The surface this nanobody covers is mostly helical, a patch of hydrophobic side chains bordered by glutamates and other polar residues, with a strand running alongside. It belongs to a bacterial response regulatory domain-containing protein.

Here is the target: MTAKSILLIDDEPNIAEVIAVCLESFKGWKVQVANSGKAGLSIVETLKPDAILLDVMMPTMDGITVYQNLQKNPATQNIPVIFLTAKVQASDREKFAQLGVVGTIAKPFEPLKISDQIAQMLNW

And here is the starting nanobody: EVQLVESGGGLVKPGGSLRLSCAASGFTVSSSSMFWFRQAPGKEREFVSAITWNGDTYYADSVKGRFTISRDNAKNSLYLQMNSLRAEDTAVYYCVTRLIRGGIATVYWGQGTLVTVSS

Structure prediction before any mutation:
Amino acid sequence: MTAKSILLIDDEPNIAEVIAVCLESFKGWKVQVANSGKAGLSIVETLKPDAILLDVMMPTMDGITVYQNLQKNPATQNIPVIFLTAKVQASDREKFAQLGVVGTIAKPFEPLKISDQIAQMLNW
Amino acid sequence: EVQLVESGGGLVKPGGSLRLSCAASGFTVSSSSMFWFRQAPGKEREFVSAITWNGDTYYADSVKGRFTISRDNAKNSLYLQMNSLRAEDTAVYYCVTRLIRGGIATVYWGQGTLVTVSS
């Protein structure tokens, strides 16, 4: 029996709490929230999440920088990453796919759909 | 101990209104994020509305413009004003919160209050 574990890295605590409640309530996943890129990187090796939801637009350390750090570390490089982004045009999604992320979810997100979108992207 | 007690449900005709209440104890509503979820017979639980600790509000598309979430700090209570009710709004409505205590996040659910929208 395995409950899925997600690390959510988003600098907006309000939005992160809504996402966490939805994922936990609809799918029974366990969600750990980190409110900065630095905070997320500091716990990811110990947490060993099954996936990372990563906000792109964050102050000081943006989501692309966080992703690049995850890819440089052999302990974390294989953890699938989904970007959360207001940048949802086709050119943005192509750019993010070229970086190697599993997928993107638009902000503002659809609370009823976000858990199903994640499960579909990750084949869960 | 954390407790959430919903009230205000009942039978109402389509187009009618109801106001749901959730009395909270064991934590402070005004410093917490609070949620309404609902579950119709034979269906999965679904998100209805949220009010975050800083006061921002969120709504499912199916209820936007009809439902309003609010809180009363003095009464430590959460509310859902439901207007223009439809048969599809028939469900048990739950008050929900997520609290972090000792580094552990726990989701708490009330017992629910039944809303029936019927001709």

Every structure and binding effect we discuss is computed, and none is measured. Numbering runs sequentially along each chain, without an antibody scheme. Replacements are always in the binder, and each candidate builds on the best design so far, the current lead.

Could you check whether Y58W/R98M/V107Y gives the target a stronger predicted partner than the starting design?

Result: No, a weaker one. In the starting binder, Y58 of CDR2 rests on target V18, and V107 of CDR3 on target E24. Binder R98, also in CDR3, lies across target A20 and V21, forms a salt bridge with E24 and hydrogen-bonds to the V31 backbone. Methionine cannot replace those polar links, but the candidate has no reliable pose, and we cannot divide the blame.

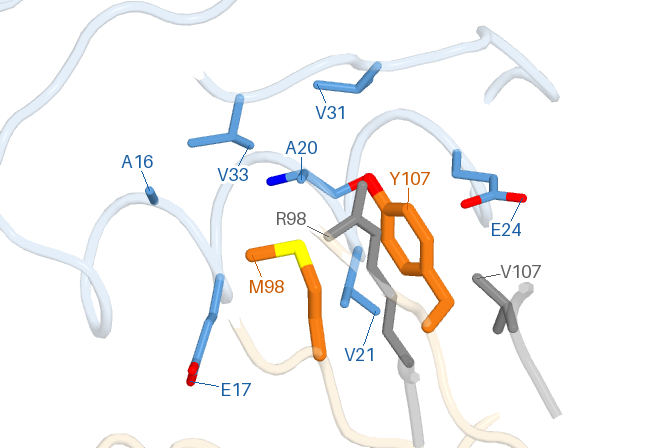
R98M and V107Y are shown near target A20, V21, E24 and V31, with old side chains gray, new ones orange and target residues blue. These views use one predicted model apiece and draw its polar contacts as dashes; some don't hold up in repeat predictions, and the text doesn't count them.

Does the D56N candidate hold the target more tightly in the prediction?

Result: Seemingly not; its grip stays similar, and the current lead stands. Binder D56 in CDR2 hydrogen-bonds to target N14. Asparagine could do likewise without the charge, though its placement is too uncertain to confirm that.

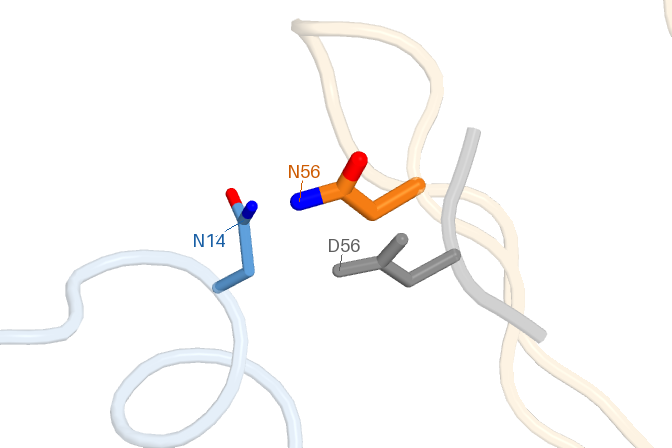
D56N is shown beside target N14.

Is F35I expected to bind the target worse?

Result: No, better, and it becomes the current lead. Binder F35 in CDR1 touches target V18 and V21, whereas the smaller isoleucine keeps only V21. Binder F37 now reaches target C22 and binder A50 reaches target V18, while hydrogen bonds from binder S33 to target E17 and binder W53 to target N14 disappear. Perhaps the reduced bulk lets neighbors settle onto the helix.

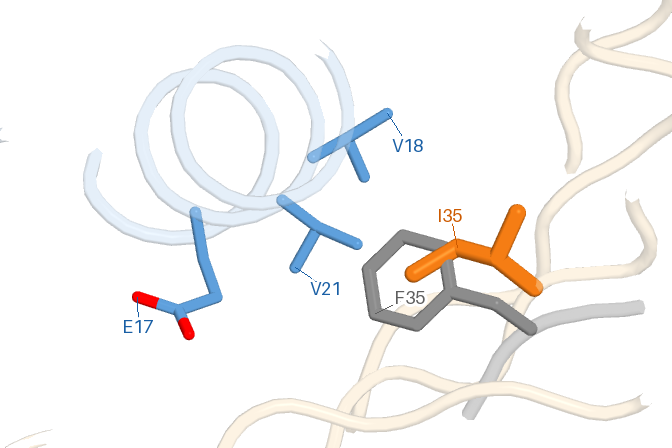
F35I is shown with target E17, V18 and V21.

Up, down or flat: how does S33T/Y58F/R98H affect predicted binding?

Result: Down. In the current lead, S33 grazes target N14 and E17, Y58 leans on target I15, and R98 forms salt bridges with target E17 and E24. A shorter, mostly neutral histidine seems ill suited to spanning those glutamates, but it arrives with other replacements and no dependable structure.

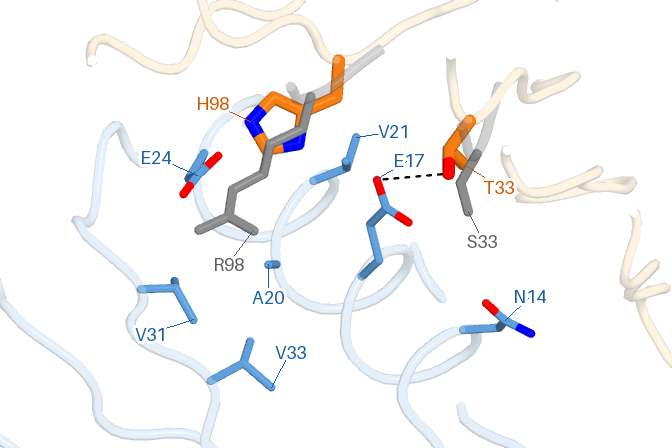
R98H and S33T are shown with target N14, E17, E24 and V31.

Does R98M alone give the target a stronger partner than the current lead?

Result: No, a weaker one is predicted. Methionine could plausibly cover target A20 and V21 as arginine's stem does, but it has no charge for E17 and E24 and no hydrogen to donate to the V31 backbone. With the new pose unresolved, we can only infer that arginine's tip matters.

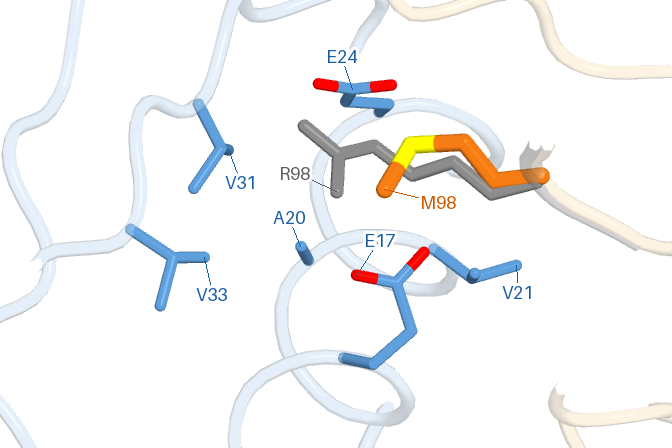
R98M is laid onto the earlier design's pose, near target E17, A20, V21, E24 and V31.

Does Y58R hold on more tightly?

Result: Seemingly not; its computed grip loosens. The binder's tyrosine ring lies against target I15, and a flexible, charged arginine may be a poor substitute beside that hydrophobic residue. Where the arginine settles is unclear.

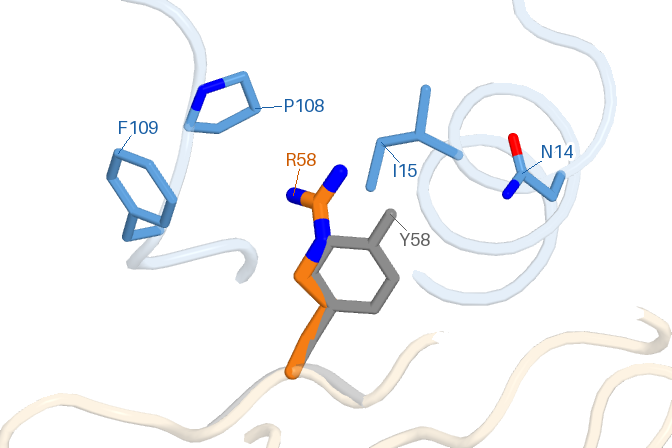
Y58R is laid onto the earlier design's pose, near target N14, I15, P108 and F109.

Is Y58D/Y59S/R98K going to bind worse?

Result: Yes, far worse, by prediction, and no trustworthy pose emerges. Aspartate puts a charge where the binder's ring meets target I15. Lysine keeps the charge of binder R98 but lacks its broad, hydrogen-bonding head. Binder Y59 has no steady hold on the target, though it might support the loop. Any of these changes could contribute.

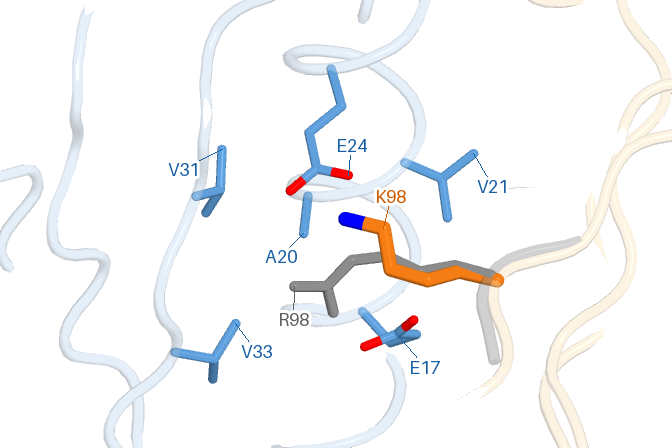
R98K is laid onto the earlier design's pose, near target E17, E24 and V31.

Up, down or flat: where does R98H alone send modelled binding?

Result: Down, a long way. We cannot place the histidine with confidence, but it is probably too short to link target E17, E24 and the V31 backbone. Together with R98M, this suggests that the site rewards arginine's combination of reach, charge and hydrogen bonding.

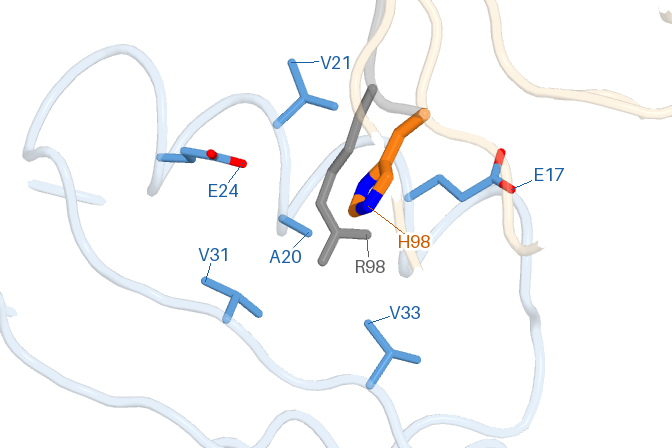
R98H is shown with target E17, A20, V21, E24 and V31.

Would you expect T52Q to give the target a stronger partner?

Result: No, it is computed to be a weaker one. Binder T52 in CDR2 sits against target N14. The longer glutamine may fit poorly where compact threonine lies, although no firm pose is available to test that idea.

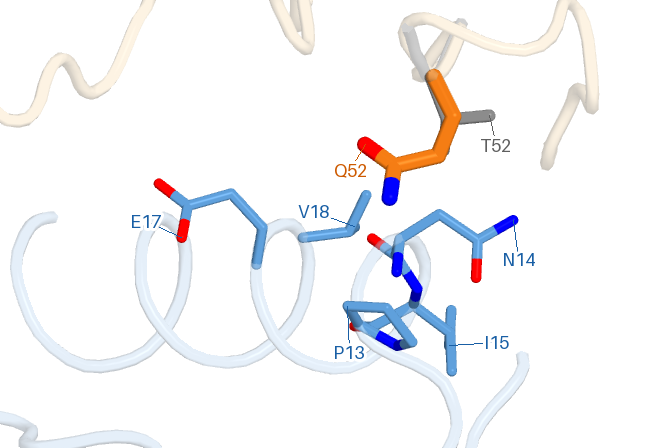
T52Q is laid onto the earlier design's pose, near target P13, N14, E17 and V18.

Does A105S tighten the predicted hold on the target?

Result: Seemingly yes, and it joins F35I in the current lead. Binder A105 in CDR3 has no lasting target contact. Serine hydrogen-bonds to target E24, and its backbone bonds to target K30; elsewhere, binder Y58 gains target V18. A small hydroxyl appears to suit this polar edge of the site.

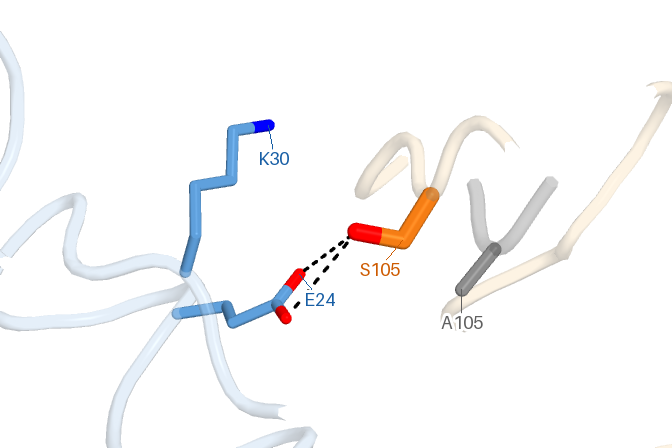
A105S is shown with target E24 and K30.

Is Y58F predicted to bind worse?

Result: No, about equally, so the current lead keeps tyrosine. Either ring rests on target I15 and V18, which suggests that the tyrosine hydroxyl adds little here.

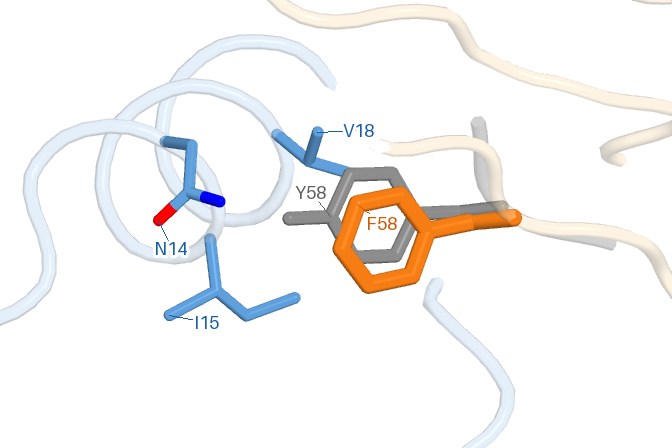
Y58F is shown with target N14, I15 and V18.

Up, down or flat: what does I35F/D56K/Y58N do to computed binding?

Result: Up, and all three replacements enter the current lead. The restored binder F35 spans target E17, V18 and V21, where isoleucine reaches only V21. Binder K56 lies against target N14, giving up aspartate's hydrogen bond. Binder N58 leaves target I15, keeps V18, and both touches and hydrogen-bonds to N14.

Elsewhere, binder F37 and V107 gain target V21, binder N54 loses its bond to target N14, and binder E44 no longer sits near the like-charged target D116. No single replacement earns the credit, but notice that the preferred residue at binder position 35 may depend on its neighbors.

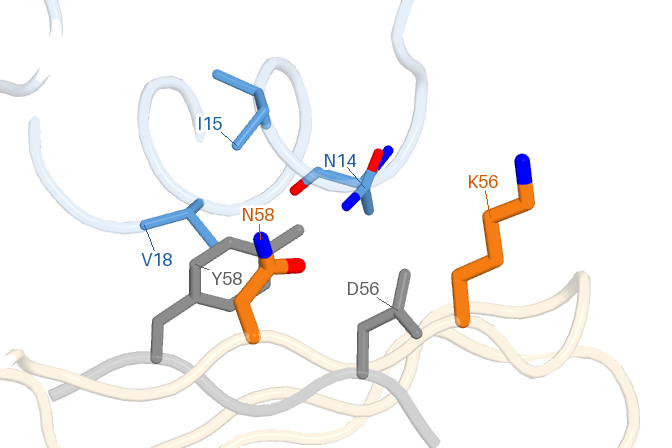
Y58N and D56K are shown with target N14, I15 and V18.

Can you tell whether S33G/T52L/N58F makes a stronger partner than the current lead?

Result: It makes a weaker one in the prediction. Glycine and leucine both lose the contact that binder S33 and T52 make with target E17. Phenylalanine adds target I15 but cannot keep asparagine's hydrogen bond to N14. Surrounding contacts shift both ways: binder W53 gains target E17, for example, while binder F47 loses target V18 and binder V107 loses target V21. The gains apparently fail to cover the losses.

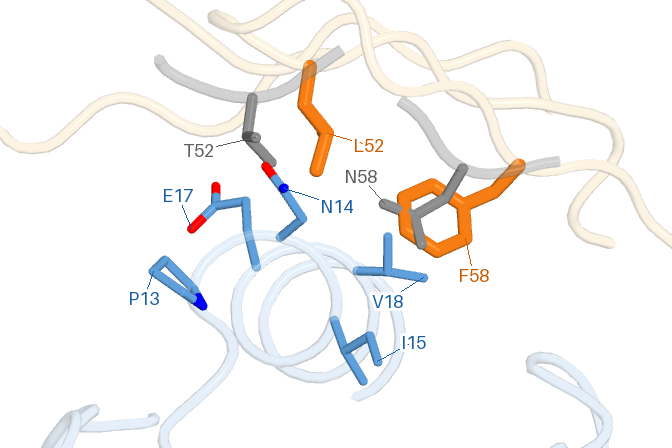
N58F and T52L are shown with target N14, I15, E17 and V18.

Does T52L/W53N/N58F grip the target more tightly?

Result: Seemingly not; its modelled grip loosens greatly. Binder L52 keeps target N14 but misses E17, binder N53 loses tryptophan's contact with target P13, and binder F58 only brushes target I15 and V18, with no bond to N14. Binder V107 also leaves target V21. CDR2 seems to lose its footing in several places at once.

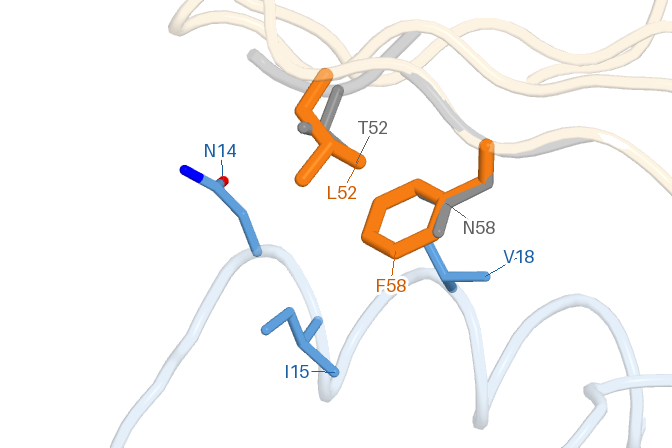
N58F and T52L are shown near target N14, I15 and V18, with the old binder laid onto the new pose.

Is K56D/I100V/S105A expected to bind worse?

Result: Yes, worse. Aspartate loses lysine's contact with target N14, alanine cannot keep serine's hydrogen bond to target E24, and binder N58 slips off target V18. Binder position 100 makes no steady contact either way, so the reversions at 56 and 105 are the likelier causes.

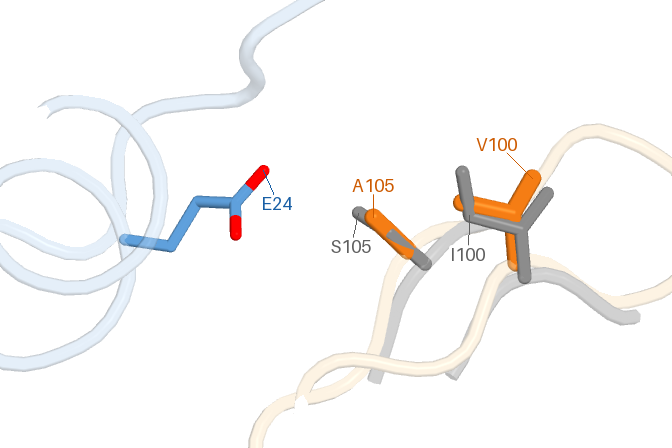
S105A and I100V are shown with target E24.

Up, down or flat: how does W53N alone move predicted binding?

Result: Down. Binder W53 rests on target P13, while asparagine finds no stable partner, and binder N58 again loses target V18. Aromatic faces pair well with proline rings, and a small amide probably cannot supply that surface.

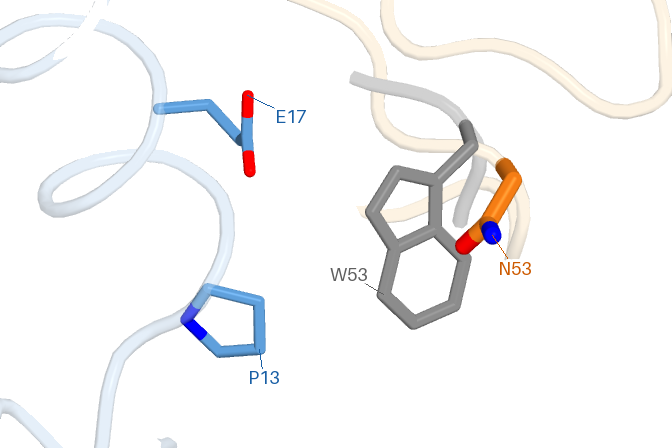
W53N is shown with target P13 and E17.

Does S33G by itself offer the target a stronger partner?

Result: No, a weaker one is predicted. Removing the serine side chain removes its contact with target E17. Binder F37 loses target F26 and binder N58 loses target V18, although binder W109 gains a hydrogen bond to target S25. The missing contact, or glycine's added flexibility in CDR1, may be responsible.

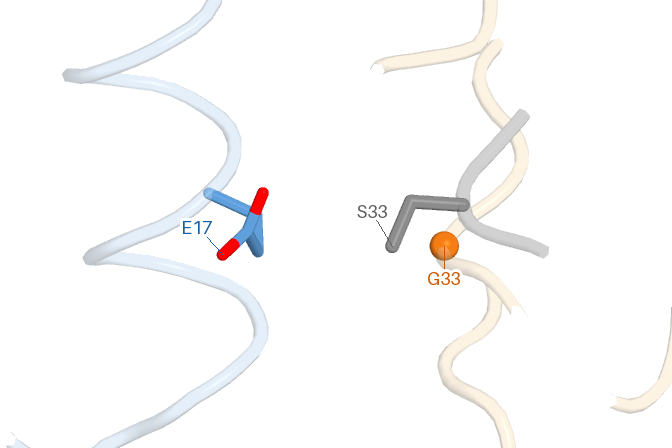
S33G is shown beside target E17.

Does A50V/T57S/I104S hold the target more tightly in the prediction?

Result: Seemingly yes, and it becomes the current lead. Binder A50 hardly reaches target V18, whereas the larger valine sits against it. Binder position 57 skims target N14 before and after, and binder S104 just reaches target K30, where isoleucine has no steady contact. Target E17 gains a hydrogen bond from binder S33 and contact with binder W53, while binder N58 loses target V18 and binder R98 loses target V21. Better hydrophobic filling by valine is a plausible explanation, but no candidate isolates it.

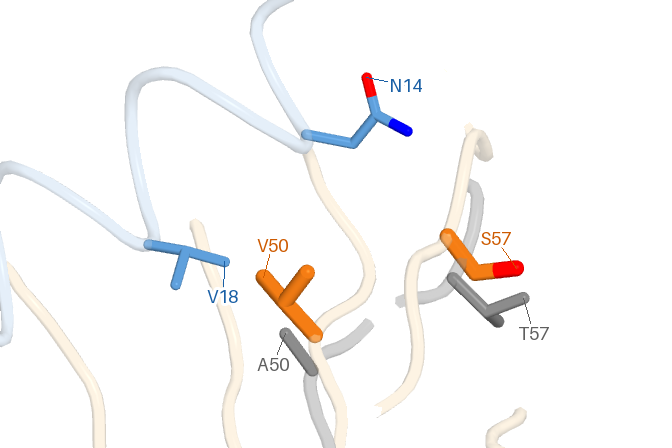
A50V and T57S are shown with target N14 and V18.

That candidate is the best design overall, predicted to bind far better than the start, with moderate confidence in its modelled interface. It carries A50V/D56K/T57S/Y58N/I104S/A105S, with position 35 back at phenylalanine.

Here is its sequence: EVQLVESGGGLVKPGGSLRLSCAASGFTVSSSSMFWFRQAPGKEREFVSVITWNGKSNYADSVKGRFTISRDNAKNSLYLQMNSLRAEDTAVYYCVTRLIRGGSSTVYWGQGTLVTVSS

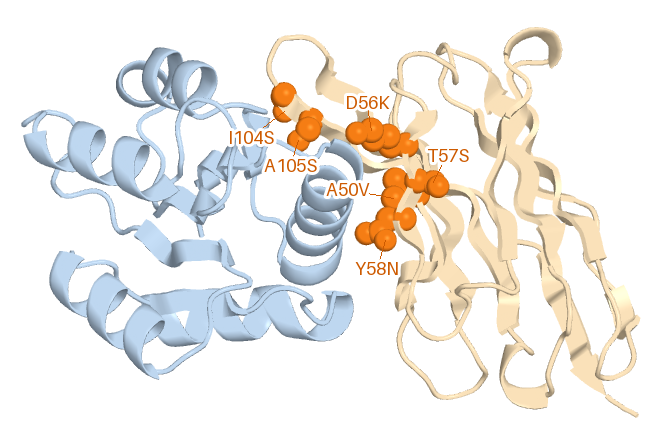
The whole final complex is shown with the target pale blue, the binder pale orange and side chains that differ from the start as orange spheres.

So what does this target want from a binder? At its glutamates, the predictions favor binder R98, reaching target E17, E24 and the V31 backbone, supported by small hydroxyl side chains: binder S33 for target E17 and binder S105 for target E24. Over the hydrophobic patch of target V18, V21, C22, F26 and P111, the favored design places binder F35, F37, F47, V50 and V107, although isoleucine does better at 35 in an earlier setting.

Around target P13 and N14, the predictions favor a compact threonine at binder position 52 and a broad aromatic ring at 53. Binder position 58 accepts tyrosine or phenylalanine about equally, while asparagine there is favored in combination with F35 and K56. They weigh against methionine or histidine at binder position 98, arginine at 58, glutamine at 52, asparagine at 53 and glycine at 33, each of which lowers predicted binding on its own.